# Antibody variants against a Bacillus helix-turn-helix regulator

The target is a helix-turn-helix transcriptional regulator from Bacillus: MTIVETIVEVSVLKMKTRLKTMIEKDGRSQVFIAGKIGISETALSSLANGKSLPTLPVAYKIAKYFDVRIEDIWYPDK

The starting antibody Fv, numbered sequentially along each chain: VH: QVQLVQSGAEVKKPGASVKVSCKAFGYTFTNHDIHWVRQAPGQGLEWVGWIKPQSGLTNYAQKFQGRVTMTRDTSISTAYMELSRLRSDDTAVYYCARATNPHSALDIWGQGTMVTVSS VL: DIQMTQSPSSVSASVGDRVTIACRASESVSFYLNWYQQRPGKAPQLLIYAASILQSGVPSRFSGSGSGTDFTLTINSLQPEDFATYYCQQTFGDADTFGGGTKLEIK

In silico complex, binder last:
């Protein structure tokens, strides 16, 4: 019937993250890690606590810092 | 040279506590987490927990919750592990080890501290 | 906690042999898998991190492979100094866990 009904069925994926664990297991400070990634400490904290999702460029930078794939950090809620 | 040097062997009775020290040399102590791993005689490696020297944040294996306390003194680049209410099956060599960033691989190990618990 | 199962628990081999040691995780640990060598009476030493990356100074006869739940350590052309116990370790979870170890003995 309408394009809108089809678009609405494409649900927003609920995402989980292990970023907090990764930061806690890195011996460097959160300030240092945020600086290397190129985002604010507040933004990194928000991402780590699951309060926000990264843009794709930010996700790439974080994955590169931790030497993993993006999907190793952010993945669908089952 | 990068190394971790641990305190000497301890003999304890059941119910006592032991505190093992681990002094870091040759790197920035606050840049790397310190893990504690034990090994009972003839047995495998068992993870006890880690401490983040930068903040003092700790994480303990469930088995040791309530009996282990990990601390550090950043002014002397030293980590500590204290285990309380000792029992005979706590007899083991206790290692400290430095974790790499970002992989958390244990790339530098202390020489180990033998803790013997016997009545 | 994520359980790590190593196999075999022991293996006897001759100098020059190829030896393969397996490690299986109870759930995916991605590439967060390290291998350690422990010679008798010594502290463990890091061999491989991130499943497949050799630690600096480790001979190229050692290699690691796998991701997710199934990992292998391979020693090509076994040498006398490779007599040791080998442990895998996952660092994906909040708690780290080690495999039970594999003793490598010379025939």

Every structure and binding effect described here is a computational prediction, not a measurement.

## CDR-H3 and CDR-L1

Heavy-chain N101P+S104G is predicted to bind far worse than the start, which remains the working design. In CDR-H3, Asn101 lies against target Asp26 and Arg28 and hydrogen-bonds to the backbone of target Gly27, while Ser104 bonds to that of target Lys25. The swaps remove both polar side chains, but the mutant has no reliable modelled position to show which loss matters.

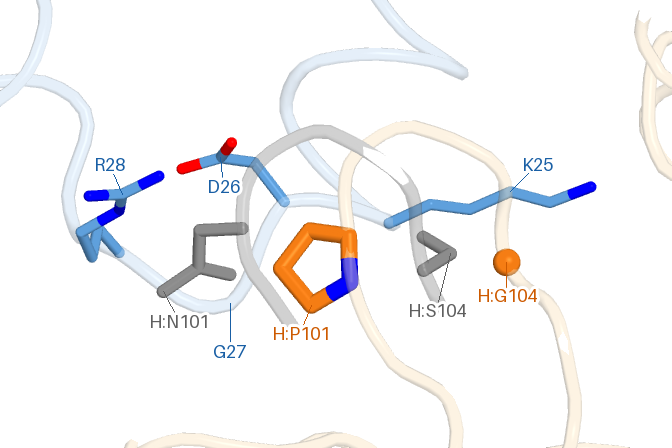
Heavy-chain N101P+S104G near target Lys25 to Arg28, with old side chains gray, new ones orange and target residues blue. Throughout, dashed lines are the polar contacts of just the one model drawn; some don't hold up in repeat predictions, and the text doesn't count them.

With light-chain Y32F, the modelled interface improves, and this mutant becomes the working design. Tyr32 in CDR-L1 rests on target Val68, whereas Phe32 also reaches target Arg18, Met22 and Asp72. Losing the hydroxyl may let the ring settle more closely in this setting.

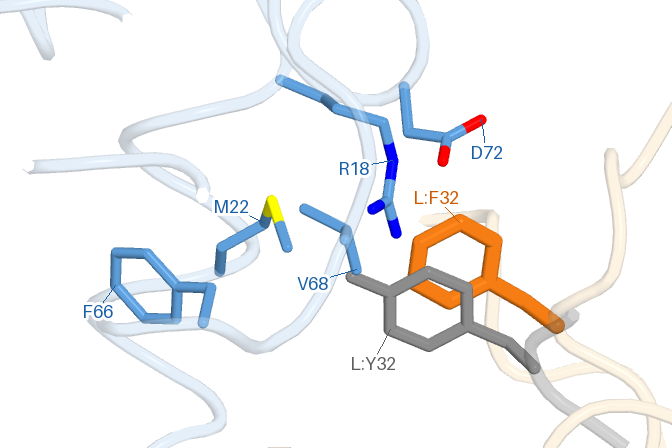
Light-chain Y32F with target Arg18, Met22, Phe66, Val68 and Asp72.

Heavy-chain N101A is predicted to weaken binding and is dropped. Alanine still touches target Asp26 but loses the Arg28 contact and the Gly27 backbone bond. Nearby, heavy-chain His103 lets go of target Asp67. This single swap suggests that the asparagine amide both holds the target loop and helps position CDR-H3.

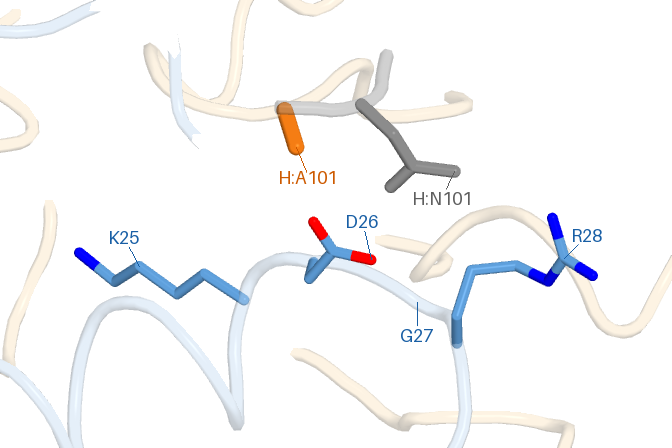
Heavy-chain N101A beside target Lys25 to Arg28.

## The loops around target Glu24 and Lys25

Predicted affinity is far lower for heavy-chain H32F with light-chain G93F+D94I, so the working design stands. In CDR-L3, the Gly93 backbone hydrogen-bonds to target Lys25 and Asp94 to target Thr21, while His32 in CDR-H1 only grazes target Gly27. Bulky hydrophobic groups may suit this polar patch poorly, although the mutant's placement is too uncertain to tell.

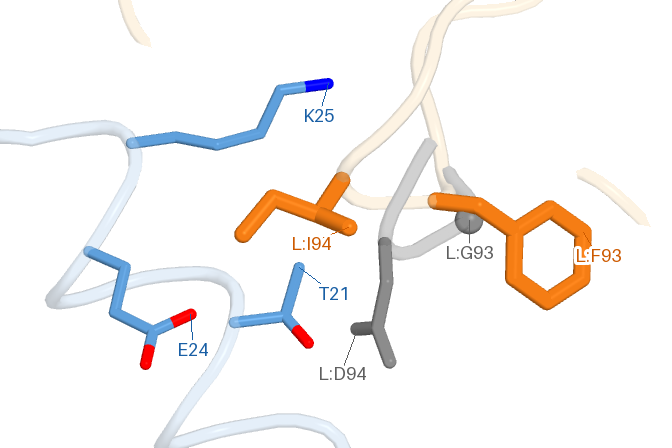
Light-chain G93F+D94I with target Thr21, Glu24 and Lys25.

Heavy-chain K52T+S104Q is much less likely to bind, by the model, and is set aside. Lys52 in CDR-H2 hydrogen-bonds to the backbone of target Glu24 and Asp26, whereas heavy-chain Ser104 now only brushes target Lys25. Threonine is probably too short to replace the lysine, but no dependable complex emerges and either swap could be responsible.

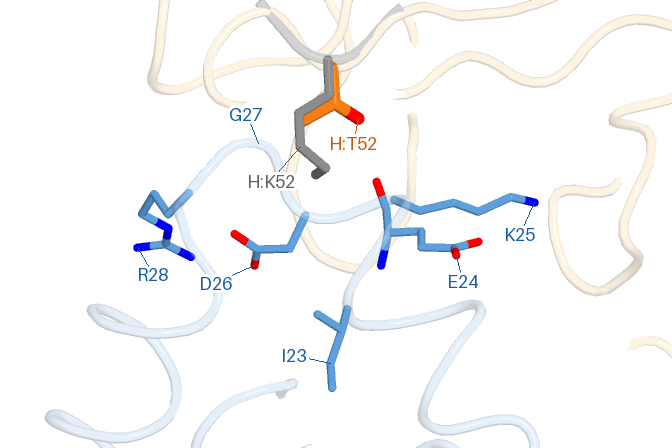
Heavy-chain K52T, overlaid on the earlier design's pose, beside target Ile23 to Arg28.

Combining heavy-chain N101Q with light-chain F92D is predicted to weaken binding greatly, and neither is kept. Glutamine retains the amide that bonds to target Gly27 but carries it one carbon farther out. Aspartate removes the CDR-L3 ring lying against target Arg18. Although its charge complements arginine, the model finds no convincing arrangement for this mutant.

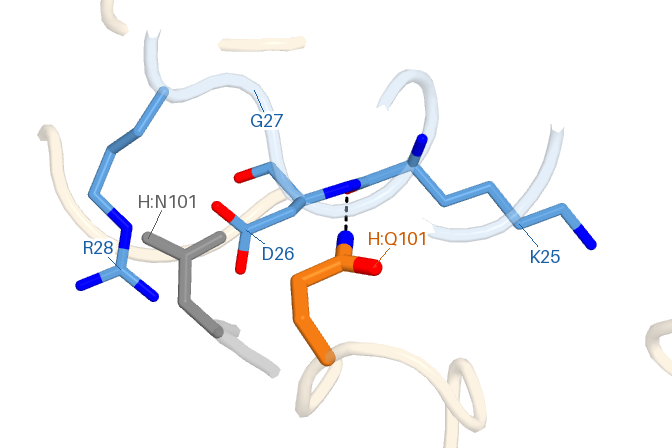
Heavy-chain N101Q near target Lys25 to Arg28.

Heavy-chain S104A with light-chain D96S is predicted to bind far worse and is discarded. Asp96 in CDR-L3 forms a salt bridge with target Lys25, which heavy-chain Ser104 scarcely touches. Losing the charge pair is the likelier cause, though the swaps are not separated and the new contacts are uncertain.

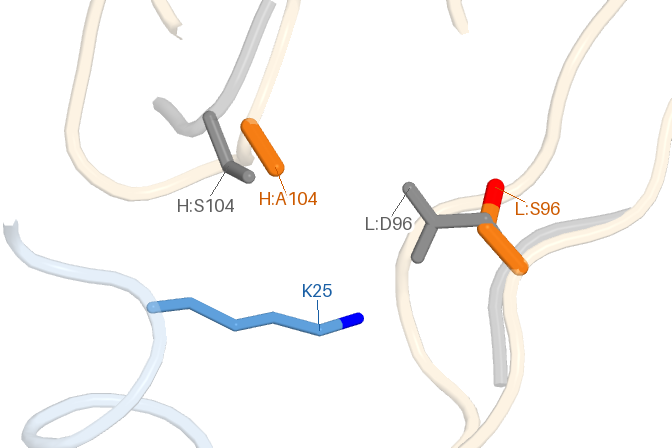
Light-chain D96S and heavy-chain S104A around target Lys25, overlaid on the earlier design's pose.

For heavy-chain K52L+S104Q with light-chain F92G, predicted affinity is much lower, and the working design is unchanged. Leucine cannot donate the hydrogen bonds that heavy-chain Lys52 gives the target backbone, and glycine leaves no side chain to cover target Arg18. Both losses plausibly matter, but the mutant cannot be placed with confidence.

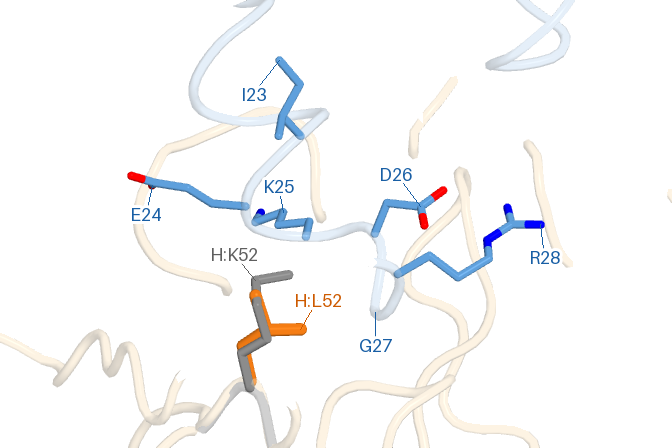
Heavy-chain K52L, superimposed on the earlier design's pose, with target Ile23 to Arg28.

## CDR-H1 and the light-chain contacts

The modelled interface deteriorates with heavy-chain D33F+P102S and light-chain D94I, so these are not carried forward. Asp33 in CDR-H1 only skims target residues 24 to 27, whereas Phe33 presses against target Lys25, Asp26 and Gly27. However, heavy-chain Trp50 and Lys52 lose target Glu24, and Ser102 in CDR-H3 largely gives up the proline's packing against target Phe66. Light-chain Ile94 trades the hydrogen bond to target Thr21 for contact with Lys25. The new packing apparently does not repay these losses.

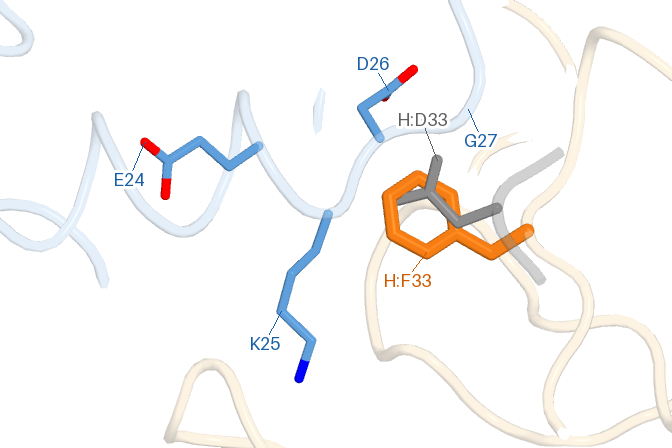
Heavy-chain D33F beside target Glu24 to Gly27.

Heavy-chain D33Q with light-chain D94E is predicted to bind better and becomes the working design. Heavy-chain Gln33 hydrogen-bonds to the backbone of target Glu24 and lies against Lys25, while heavy-chain Lys52 shifts from target Glu24 toward Gly27 and the Arg28 backbone. Light-chain Glu94 loses the bond to target Thr21. A neutral donor should suit backbone carbonyls better than aspartate does, but neither swap is tested alone.

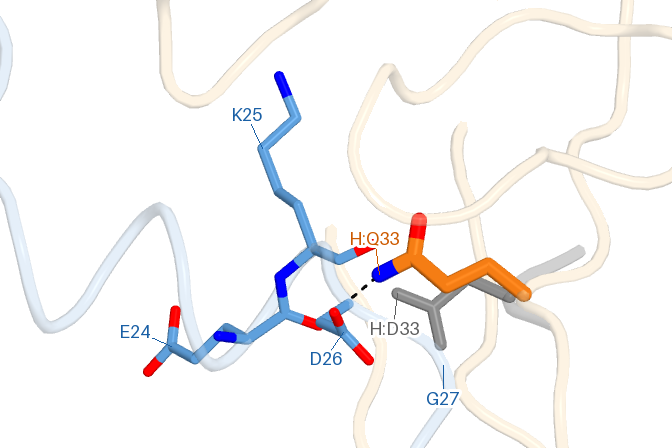
Heavy-chain D33Q beside target Glu24 to Gly27.

With heavy-chain Q33N and light-chain F31Q+F32Y, predicted affinity is higher, and all three enter the working design. The shorter heavy-chain Asn33 bonds to the backbone of both target Glu24 and Lys25. In CDR-L1, Gln31 makes no lasting contact where phenylalanine grazed target Arg69. The restored Tyr32 keeps target Val68, gives up Met22 and Asp72, and bonds to the Phe66 backbone, while light-chain Phe92 picks up target Asp72. Since phenylalanine was favored earlier at light-chain position 32, tyrosine's value may depend on its neighbors, or the other swaps may outweigh its cost.

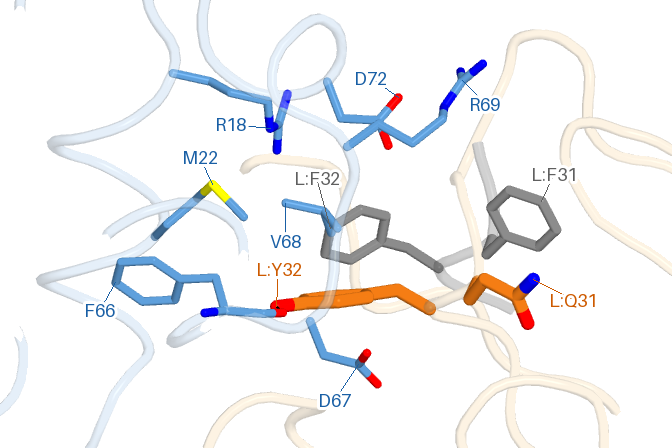
Light-chain F31Q+F32Y with target Arg18, Met22, Phe66 to Arg69, and Asp72.

## CDR-H2 and the surrounding loops

Heavy-chain L57R+N101E with light-chain S30K is far less likely to bind, by the model, and is dropped. Arg57 in CDR-H2 adds a salt bridge to target Glu24, where leucine only packed. However, heavy-chain Glu101 loses the bond to target Gly27 and puts a negative charge beside Asp26, while heavy-chain His103 releases target Asp67. Lys30 in CDR-L1 touches target Tyr75 in place of serine's hydrogen bond to Asp72. One new charge pair seems unable to offset these changes.

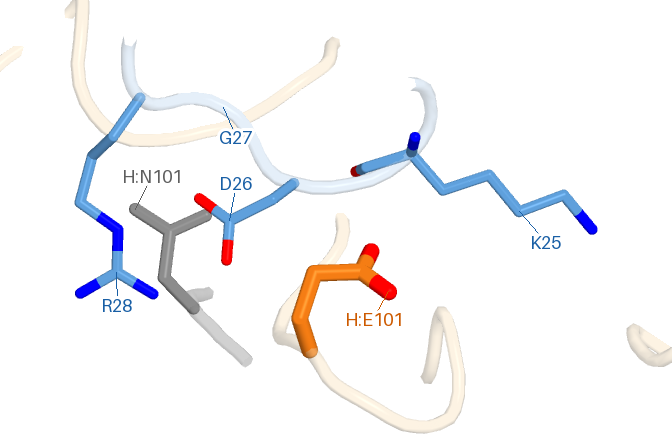
Heavy-chain N101E with target Lys25 to Arg28.

Heavy-chain N31T+K52Y with light-chain F92D is predicted to weaken binding sharply, leaving the working design in place. Before the swaps, Asn31 in CDR-H1 touches target Arg28, heavy-chain Lys52 bonds to the backbone of target Ile23, Asp26 and Arg28, and light-chain Phe92 covers target Arg18 and Asp72. A rigid tyrosine is unlikely to reproduce the lysine's network, though there is no trustworthy mutant complex to confirm this.

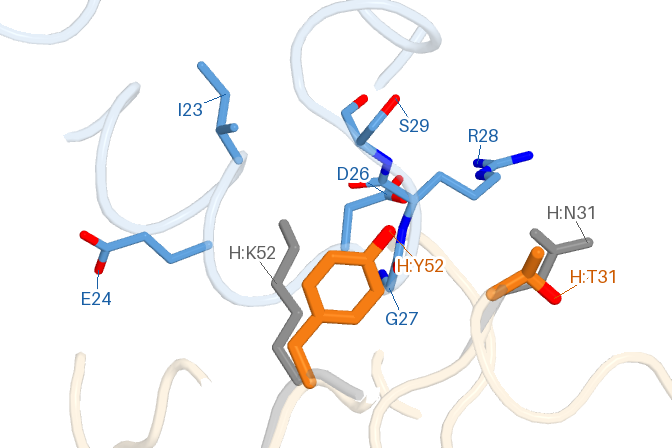
Heavy-chain N31T+K52Y, overlaid on the earlier design's pose, with target Ile23, Glu24 and Asp26 to Ser29.

Predicted affinity is far lower for heavy-chain N33R+N101V+S104D, which is set aside. Both asparagines hydrogen-bond to the target backbone. Arginine is much longer, valine has no polar side chain, and aspartate adds charge where serine hardly meets the target. The model cannot settle on a binding position, so the share of each swap is unknown.

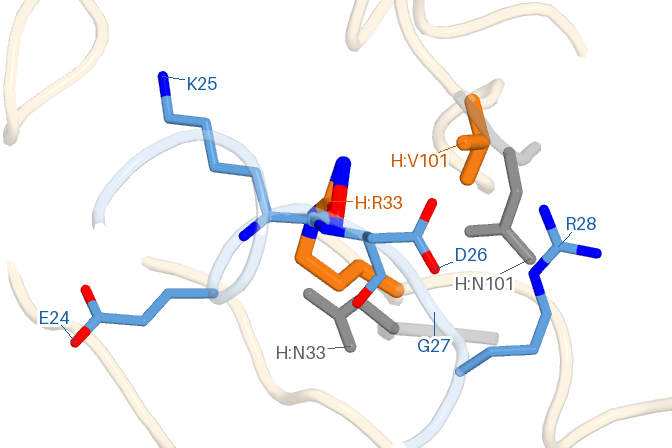
Heavy-chain N33R+N101V near target Glu24 to Arg28.

Heavy-chain W50K with light-chain G93W is predicted to bind worse and is not kept. Trp50 in CDR-H2 lays its broad ring against target Glu24 and Lys25. Lysine loses that packing and brings a positive charge close to target Lys25. Light-chain Trp93 preserves glycine's backbone bond to the same residue, so the contacts point toward W50K without isolating it.

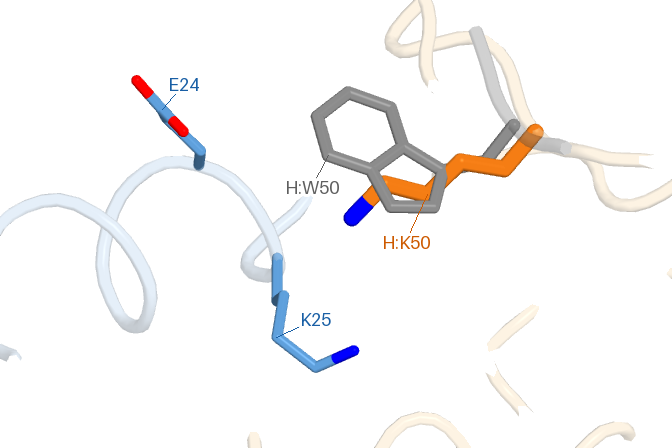
Heavy-chain W50K with target Glu24 and Lys25.

With heavy-chain Q54D+N101H and light-chain S30R, the modelled interface deteriorates, and the working design stays. Asp54 in CDR-H2 touches target Ser29, as glutamine did. Heavy-chain His101 bonds to target Asp26 and the Tyr65 backbone but abandons Gly27 and Arg28. Light-chain Arg30 meets target Tyr75, and target Asp72 loses both the serine's hydrogen bond and its contact with light-chain Phe92. The new bonds appear to be worth less than the contacts lost.

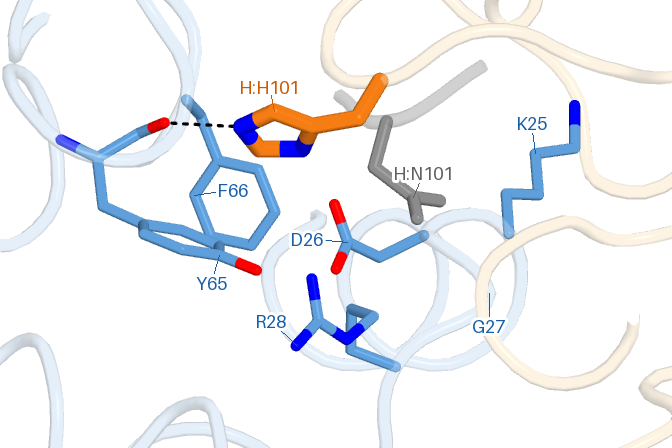
Heavy-chain N101H with target Lys25 to Arg28, Tyr65 and Phe66.

Heavy-chain N33R+L57R+S104Y is predicted to bind much worse and is discarded. Arg33 keeps the backbone bond to target Lys25 but not Glu24. Heavy-chain Arg57 hardly reaches target Glu24, forming no salt bridge this time. Although heavy-chain Tyr104 bonds to the backbone of target Met22, heavy-chain Trp50 loses its packing and light-chain Tyr32 its bond to target Phe66. The larger side chains may crowd their neighbors out of position.

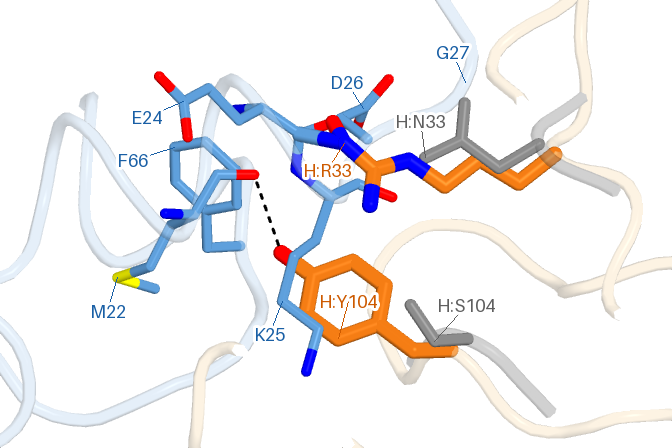
Heavy-chain N33R+S104Y with target Met22, Glu24 to Gly27, and Phe66.

## The interface as a whole

The best design of the series carries heavy-chain D33N and light-chain F31Q+D94E relative to the start. It is predicted to bind far better, and its interface is modelled with confidence.

Its sequence: VH: QVQLVQSGAEVKKPGASVKVSCKAFGYTFTNHNIHWVRQAPGQGLEWVGWIKPQSGLTNYAQKFQGRVTMTRDTSISTAYMELSRLRSDDTAVYYCARATNPHSALDIWGQGTMVTVSS VL: DIQMTQSPSSVSASVGDRVTIACRASESVSQYLNWYQQRPGKAPQLLIYAASILQSGVPSRFSGSGSGTDFTLTINSLQPEDFATYYCQQTFGEADTFGGGTKLEIK

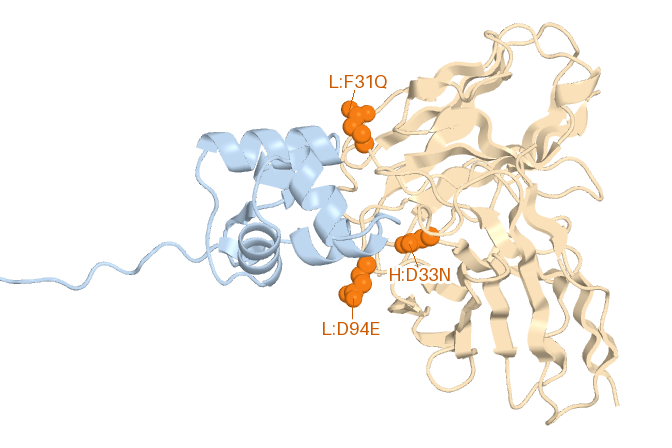
The final complex, with the target pale blue, the antibody pale orange and side chains that differ from the start as orange spheres.

The predictions favor a binder that offers hydrogen bonds to the target backbone from Ile23 to Arg28, where a helix runs into a loop. On the heavy chain, this means a neutral amide at position 33, lysine's long donor at 52 and asparagine at 101. The case for Asn101 is the most direct, since replacing it alone lowers predicted affinity.

Around target Glu24 and Lys25, the favored arrangement combines packing from heavy-chain Trp50 and Leu57, a negative charge at light-chain 96, and backbone bonds from light-chain 91 and 93. Across target Arg18 and Phe66 to Asp72, it uses aromatic rings at light-chain 32 and 92, a small polar serine at light-chain 30, and heavy-chain Pro102 and His103.

The predictions disfavor removing those donors and rings, placing positive charge beside target Lys25, and introducing long basic side chains at heavy-chain 33 or light-chain 30. Most of this evidence comes from combined swaps, so it is firmer for the overall pattern than for any single position.